Student: The target is an RNI-like protein from Glomeromycetes, possibly just one domain of it, and the binder is a 68-residue minibinder.

Target: MAHTNKSLYSALYVSRLWYRCGAPILWRRIELKGNDPKAKKFIELVCGKQKPIYSSKLTHLEISYYNPLSSKKIEGIVRICPNIIHLNFENCVGFSNRVLNQLKAYPNLRYLNLCSSGIMGDKALCGMVGSCRKIEYLNISFCQGITDRSLIKIADSGQALQEFHFACAFLKDL

Starting binder: MRRLRREPVVTVFAVRRGNLVTVRIKTRDDSSTITVRRVSDTEFEVEAYRSSSSTFKLFKKLLKAFLA

A model of the two together, with the target as the first chain:
Amino acid sequence: MAHTNKSLYSALYVSRLWYRCGAPILWRRIELKGNDPKAKKFIELVCGKQKPIYSSKLTHLEISYYNPLSSKKIEGIVRICPNIIHLNFENCVGFSNRVLNQLKAYPNLRYLNLCSSGIMGDKALCGMVGSCRKIEYLNISFCQGITDRSLIKIADSGQALQEFHFACAFLKDL
Amino acid sequence: MRRLRREPVVTVFAVRRGNLVTVRIKTRDDSSTITVRRVSDTEFEVEAYRSSSSTFKLFKKLLKAFLA
């Protein structure tokens, strides 16, 4: 079983018939980096005309260092993969308030890592956290545009947080 | 005016591991840590290092959220 995940990953991109009929395990967890050609192919797949048969089984998605991870691409992911509970978009360029609003489509999200991703504001971040009330891990460190207002609002929310990473460059209320 | 490299004014790390909650808040002038351990349903042990009044409200809110 030494290459189970790696072999499944390769099989996903080898055959059009295979991806349409692939086992649900291929779609449970996907991890990609922006310099991996498979990351571009995954983005093209979720933004394309065809809906992968097992895309609803995806619960864990990590795409790091992808440039740009625009709102159009997130719209494709949300449309095709509606059941994600674990999301890592660390170091993805193009992240914005529109993208944060799109994450409201994941009310069962438990893990969210946006570390060093884009420019976003307090209103959009607080709106997303208010819709995603099951988050246990939240990392919004080094996201530009966020102030201590978000920190106070998140602390007041009574969420199920187990681990929290935050950094902001501007103070509004503290 | 030369653009300065921007650094965080406030950095927060909060984590819960079993009965132990640790909150660290760093500002430009201060770095404070509060650790709270639940000893029983009604008892907590508190350890604080260099806590300041300017961040105390935030510590209270985060500790309440994590000790629930």
């Amino acid at each position: 079983m030494a290459h189970t995940n790696k072999s499944l990953y390769s099989a996903l991109y080898v055959s059009r018939l295979w991806y349409r009929c692939g086992a649900p395990i291929l779609w449970r967890r996907i991890e990609l980096k922006g310099n991996d050609p498979k990351a571009k192919k995954f983005i093209e797949l979720v933004c394309g005309k065809q809906k992968p048969i097992y895309s609803s089984k995806l619960t864990h998605l990590e795409i790091s260092y992808y440039n740009p991870l625009s709102s159009k691409k997130i719209e494709g992911i949300v449309r095709i993969c509606p059941n994600i509970i674990h999301l890592n978009f660390e170091n993805c360029v193009g992240f914005s308030n529109r993208v944060l609003n799109q994450l409201k489509a994941y009310p069962n999200l438990r893990y969210l890592n946006l570390c060093s991703s884009g420019i976003m504001g307090d209103k959009a971040l607080c709106g997303m956290v208010g819709s995603c009330r099951k988050i246990e891990y939240l990392n919004i460190s080094f996201c530009q545009g966020i102030t201590d207002r978000s920190l106070i609002k998140i602390a007041d929310s009574g969420q199920a947080l187990q681990e929290f990473h935050f950094a902001c460059a501007f103070l509004k209320d503290l | 005016m030369r653009r300065l490299r921007r650094e965080p004014v406030v950095t927060v790390f909060a984590v819960r591991r079993g009965n132990l909650v640790t909150v660290r808040i760093k500002t430009r002038d201060d770095s404070s840590t509060i650790t709270v351990r639940r000893v029983s349903d009604t008892e907590f042990e508190v350890e604080a290092y260099r806590s300041s009044s300017s961040t105390f409200k935030l510590f209270k809110k985060l500790l309440k959220a994590f000790l629930a």

Where do they meet?

Tutor: The site centers on the target's strand from E163 to C168, its helix around L151 to D156, and nearby loops. The binder's first strand pairs with that strand through backbone hydrogen bonds, and its helix lies against the target's helix. All structures and binding outcomes here are computed by a model, not measured.

Student: With the starting design as the running best, what does K to R at position 61, in the binder's helix, do?

Tutor: Predicted affinity is essentially unchanged, so the mutation is not kept. Both side chains are positive, form a salt bridge with the target's D156 and touch its I152.

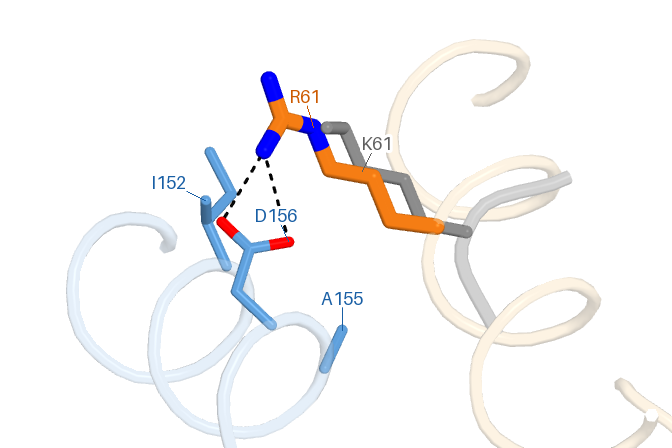
K to R at position 61 beside I152, A155 and D156, with the old side chain gray, the new one orange and target residues blue. Dashes in these pictures mark polar contacts in a single prediction; the text follows the consensus of the predictions, so the two can differ.

Student: What about P to G at position 8, F to H at position 13 and A to N at position 65?

Tutor: The calculation strongly disfavors this variant, and it is dropped. P8 lies against the target's F142 and A167, F13 against E163 and H165, and A65 only grazes the target. The variant has no reliable placement. Glycine may loosen the loop, but the mutations cannot be judged separately.

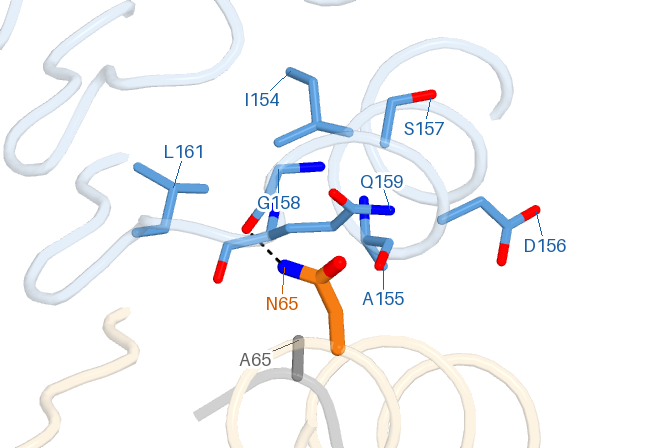
A to N at position 65, with target residues I154 to Q159 and L161.

Student: And V to Y at position 10, in the first strand?

Tutor: Predicted affinity rises, making this the running best. The backbone hydrogen bond to the target's C168 stays, while the side chain trades contact with L171 for L151, F166 and C168. The larger ring probably covers this hydrophobic patch better than valine.

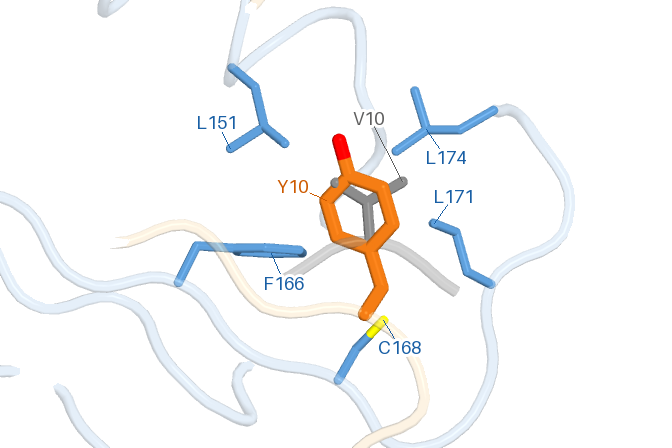
V to Y at position 10, with the target's L151, F166, C168, L171 and L174.

Student: Along the same strand, how does V to Y at position 12 fare?

Tutor: Predicted affinity falls sharply, so valine stays. V12 nestles against the target's F164 and F166 and shares a backbone hydrogen bond with F166. With tyrosine, the model cannot place the binder confidently. I infer that there is too little room for a ring.

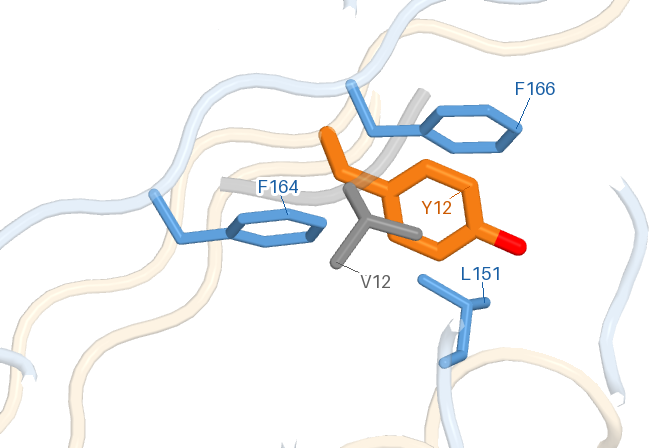
V to Y at position 12, with the target's L151, F164 and F166.

Student: Take P to S at position 8 with R to Y at position 16.

Tutor: That pair is heavily disfavored by the calculation and set aside. In the running best, P8 touches the target's F142, and R16 meets Q162 through both packing and a backbone hydrogen bond. No dependable pose remains, and either mutation could be responsible.

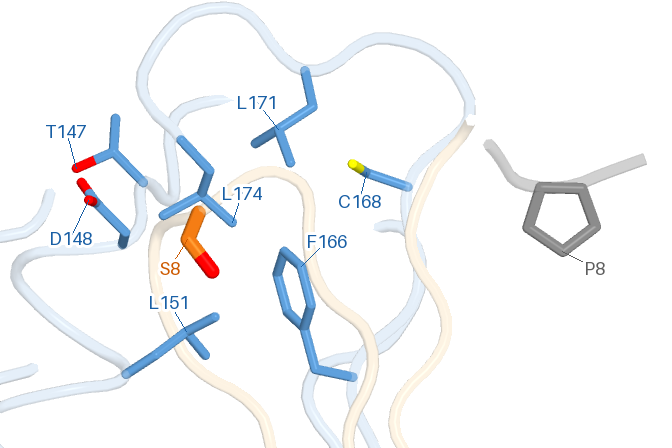
P to S at position 8, with the variant laid onto the earlier pose near the target's D148, L151, F166 and L171.

Student: What happens with T to V at position 11 and F to L at position 13?

Tutor: Predicted affinity falls, and the running best stands. T11 rests on the target's A167, which valine only brushes. Leucine still touches H165, though it lacks the flat aromatic face that may suit a histidine neighbor. Either difference could matter.

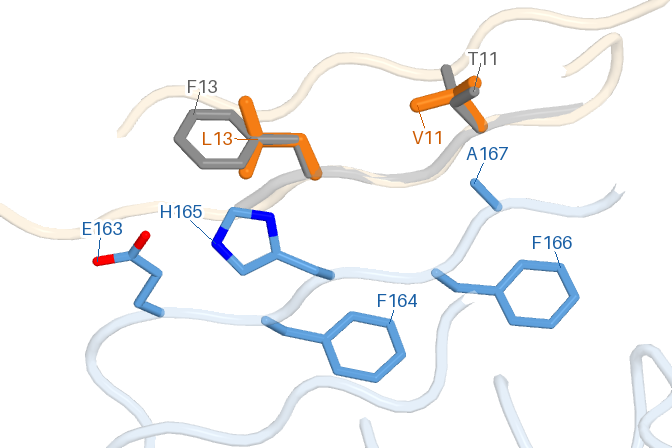
F to L at position 13 and T to V at position 11, with target residues E163 to A167.

Student: How about Y to I at position 10 with A to N at position 65?

Tutor: The calculation favors this variant, which becomes the running best. I10 keeps the C168 backbone bond and touches the target's L151 and L171, and its branched shape suits a strand. Where A65 hardly reaches the target, N65 hydrogen-bonds to the backbone of Q159. The binder's V9, V12 and F13 also gain packing, while its L58 and K61 lose the target's I152. Both mutations could contribute.

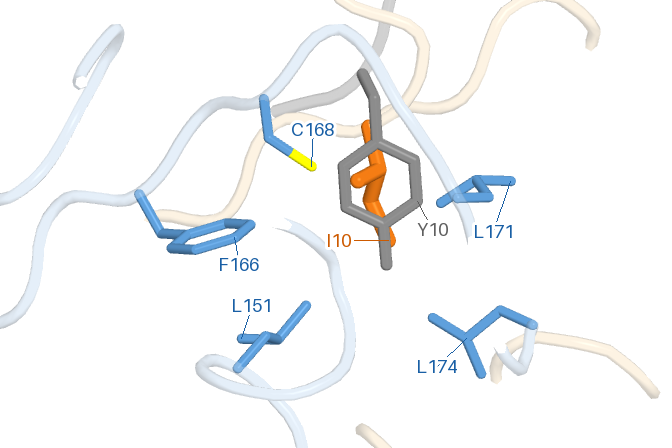
Y to I at position 10, with the target's L151, F166, C168, L171 and L174.

Student: Consider V to L at position 9 and V to W at position 12.

Tutor: Predicted affinity drops steeply, so neither is kept. V9 lies on the target's A169, F170 and L171, and V12 on L151, F164 and F166. The variant finds no trustworthy pose. Given tyrosine's result at position 12, I suspect tryptophan's bulk, though leucine is not cleared.

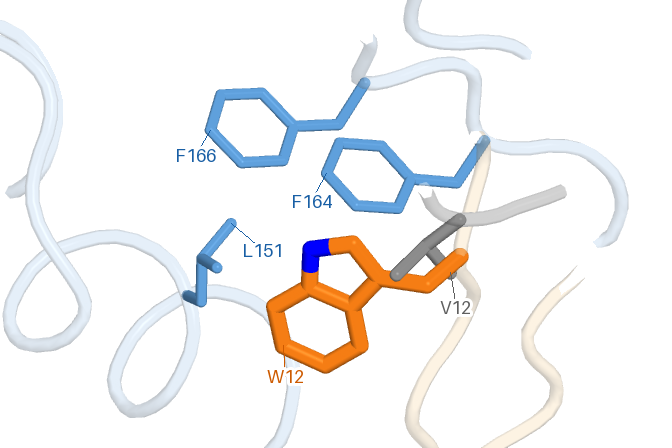
V to W at position 12, with the target's L151, F164 and F166.

Student: What of E to Q at position 7, A to L at position 14 and F to W at position 66?

Tutor: This set is strongly disfavored by the calculation and discarded. Position 7 still skims the target's A169, and position 14 keeps its backbone bond to F164. But F66 spans the target's L161 to F164, whereas tryptophan touches only L161. The binder shifts, and its N65 swaps the Q159 bond for one to A155. Extra bulk at 14 or 66 may displace it.

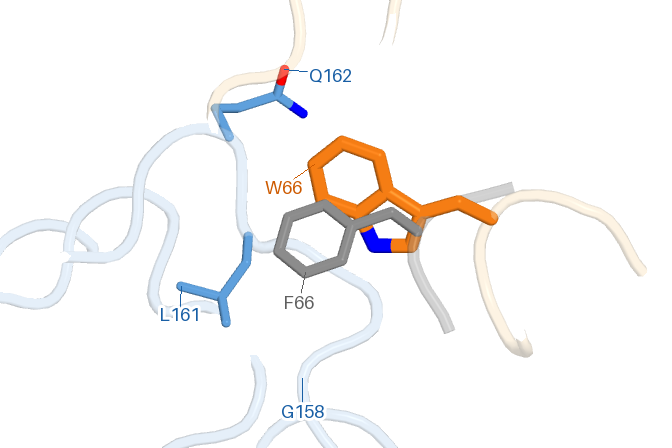
F to W at position 66, with the old binder laid onto the new pose beside the target's G158, L161 and Q162.

Student: Suppose we make R to L at position 6, E to R at position 7 and F to R at position 13.

Tutor: A large fall in predicted affinity leaves the running best in place. R6 and E7, in a loop, have little or no target contact, while F13 lies across the target's E163 and H165. The variant's placement is uncertain. Losing the ring is a plausible cause, but it is not isolated.

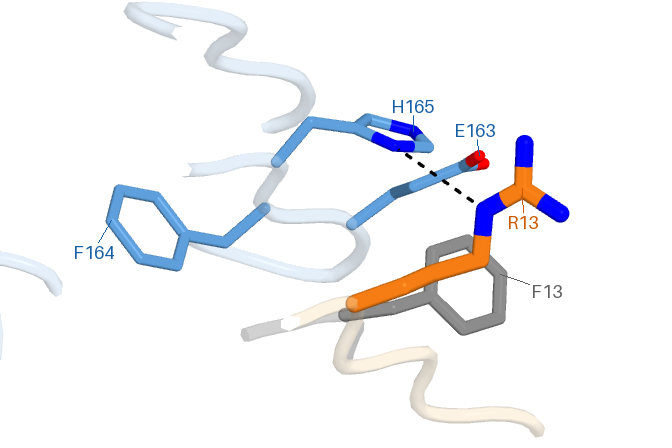
F to R at position 13, with the target's E163, F164 and H165.

Student: And L to V at position 20, D to K at position 29 and V to A at position 36?

Tutor: Predicted affinity rises, and all three enter the running best. None has steady target contact before or after, so their own contacts don't explain it. Elsewhere, the binder's N65 gains hydrogen bonds to the backbone of the target's A155 and G158, while R17 loses its salt bridge to E163 and F66 loses F164. The binder may settle a little differently.

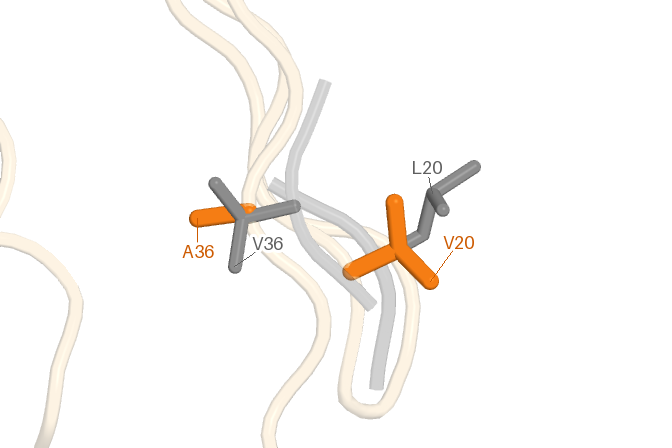
L to V at position 20 and V to A at position 36, with no target residue close enough to draw.

Student: How does V to Y at position 12 do alongside N to L at position 65?

Tutor: The calculation disfavors it by a wide margin, and it is dropped. V12 sits against the target's L151 and F164, and N65 hydrogen-bonds to A155, S157, G158 and Q159. No reliable pose emerges. Leucine's side chain cannot form hydrogen bonds, but tyrosine at 12 is disruptive alone in an earlier variant, so leucine's cost is unknown.

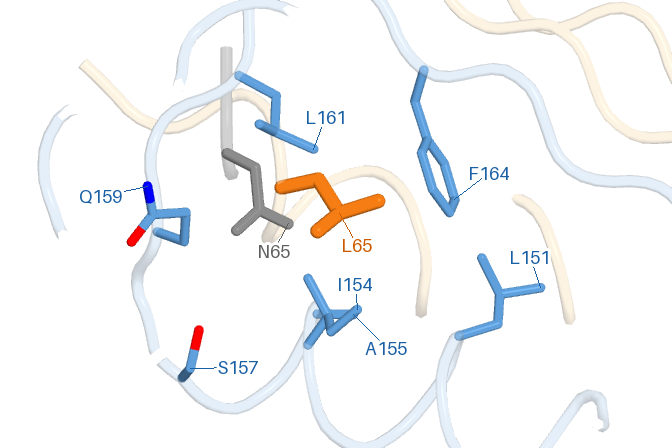
N to L at position 65, with target residues including A155, S157, Q159 and L161.

Student: What does E to S at position 7 do?

Tutor: The calculation shows no real preference, so glutamate stays. Either residue just grazes the target's A169, suggesting that this negative charge matters little.

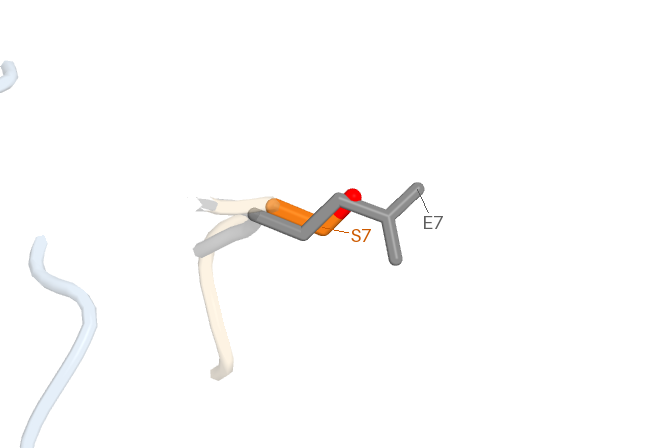
E to S at position 7, with no target residue close enough to draw.

Student: Now R to H at position 2, A to F at position 14 and R to Y at position 16?

Tutor: Predicted affinity falls a long way, and none is kept. Position 2 has no steady contact either way. F14 adds packing on the target's Q162 and F164, Y16 loses packing on Q162, and both keep their backbone bonds. Meanwhile, the binder's N65 loses hydrogen bonds to G158, Q159 and L161. Perhaps a ring at 14 wedges the helix away, although the tyrosine could also contribute.

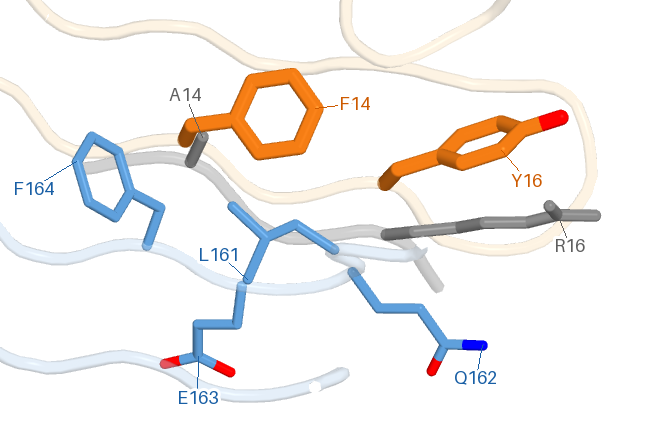
A to F at position 14 and R to Y at position 16, with target residues L161 to F164.

Student: What follows from R to A at position 2 and L to V at position 62?

Tutor: This pair is disfavored by the calculation and not retained. Position 2 again stays clear of the target. L62 reaches the target's A155 and F164, but the shorter valine scarcely meets A155, and the binder's N65 loses its G158 bond and Q159 packing. Lost hydrophobic reach is the likelier cause.

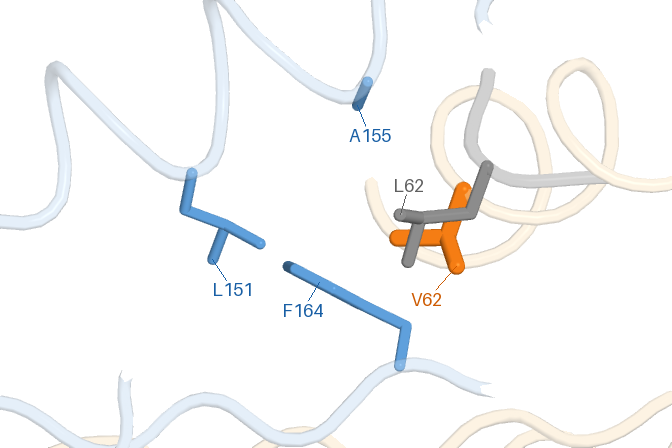
L to V at position 62, with the target's L151, A155 and F164.

Student: How about S to P at position 53 with K to R at position 61, both in the helix?

Tutor: Predicted affinity goes up, giving a new running best. Position 53 has no steady target contact with either residue. R61 keeps the salt bridge to the target's D156 but loses lysine's packing on A155 and D156, so contacts don't explain the gain. Arginine alone makes no clear difference in the starting design, which hints at proline, but the background differs.

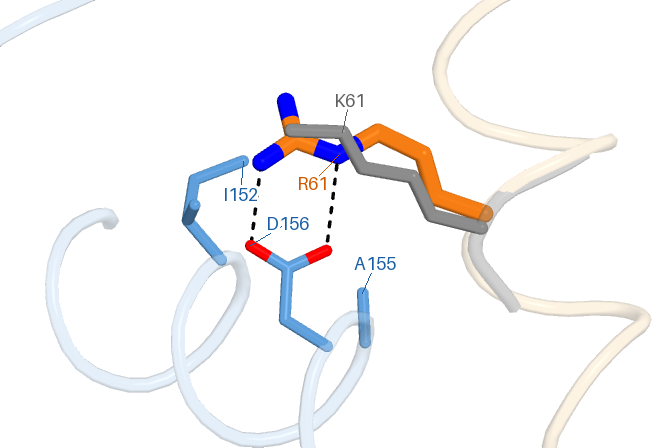
K to R at position 61, with the target's I152, A155 and D156.

Student: And R to T at position 5 with P to N at position 8?

Tutor: The calculation disfavors them, so the running best holds. R5 and P8 both lean on the target's F142. Threonine has no steady contact, and asparagine only brushes D148. The pose shifts, and the binder's V9 loses its backbone bond to C168. This loop may help hold the strand in position.

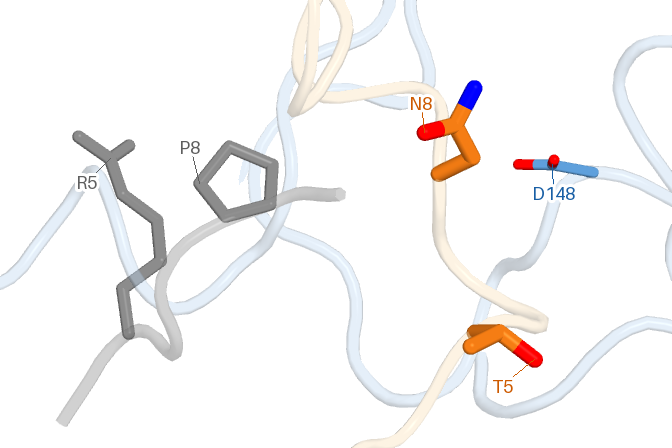
P to N at position 8 and R to T at position 5, with the old binder laid onto the new pose near the target's D148.

Student: What about V to M at position 9, T to V at position 11 and T to I at position 33?

Tutor: Predicted affinity stays about level, and they are not adopted. M9 keeps the target's C168, A169 and L171 but loses F170. V11 touches A167 as threonine does, and position 33 stays off the target. Valine's apparent tolerance here points toward leucine at 13 in the earlier paired loss, without proving it.

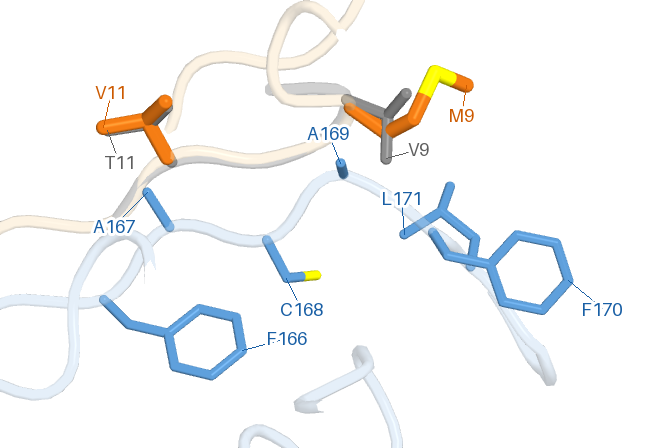
V to M at position 9 and T to V at position 11, with target residues F166 to L171.

Student: Which design is best overall?

Tutor: The one carrying I10, V20, K29, A36, P53, R61 and N65. Its predicted affinity is far above the starting design's, and its interface is modelled with confidence.

Final binder: MRRLRREPVITVFAVRRGNVVTVRIKTRKDSSTITARRVSDTEFEVEAYRSSPSTFKLFKRLLKNFLA

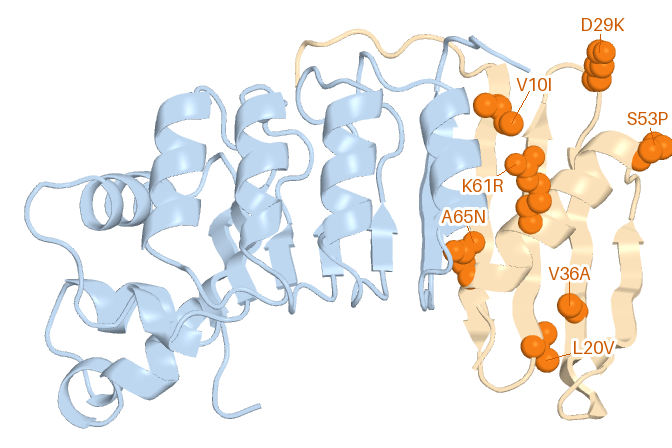
The final complex, with the target pale blue, the binder pale orange and side chains that differ from the start as orange spheres.

Student: So what does this target want from a binder?

Tutor: The predictions favor a strand whose positions 9, 10, 12, 14 and 16 pair with the target's backbone from C168 to Q162. Position 10 suits a hydrophobic residue such as isoleucine against L151, and position 12 a compact valine against L151 and F164. Variants enlarging A14 or replacing F13, which covers H165, are all disfavored, as are those replacing P8 beside F142, though each includes other mutations.

On the helix, the favored design has a positive side chain at 61 for the target's D156, leucine at 62 for A155 and F164, asparagine at 65 to hydrogen-bond with the backbone around A155 to Q159, and phenylalanine at 66 against L161 to E163. The predictions argue most clearly against a large ring at 12, and more tentatively against added bulk at 14 or 66 and a shorter side chain at 62.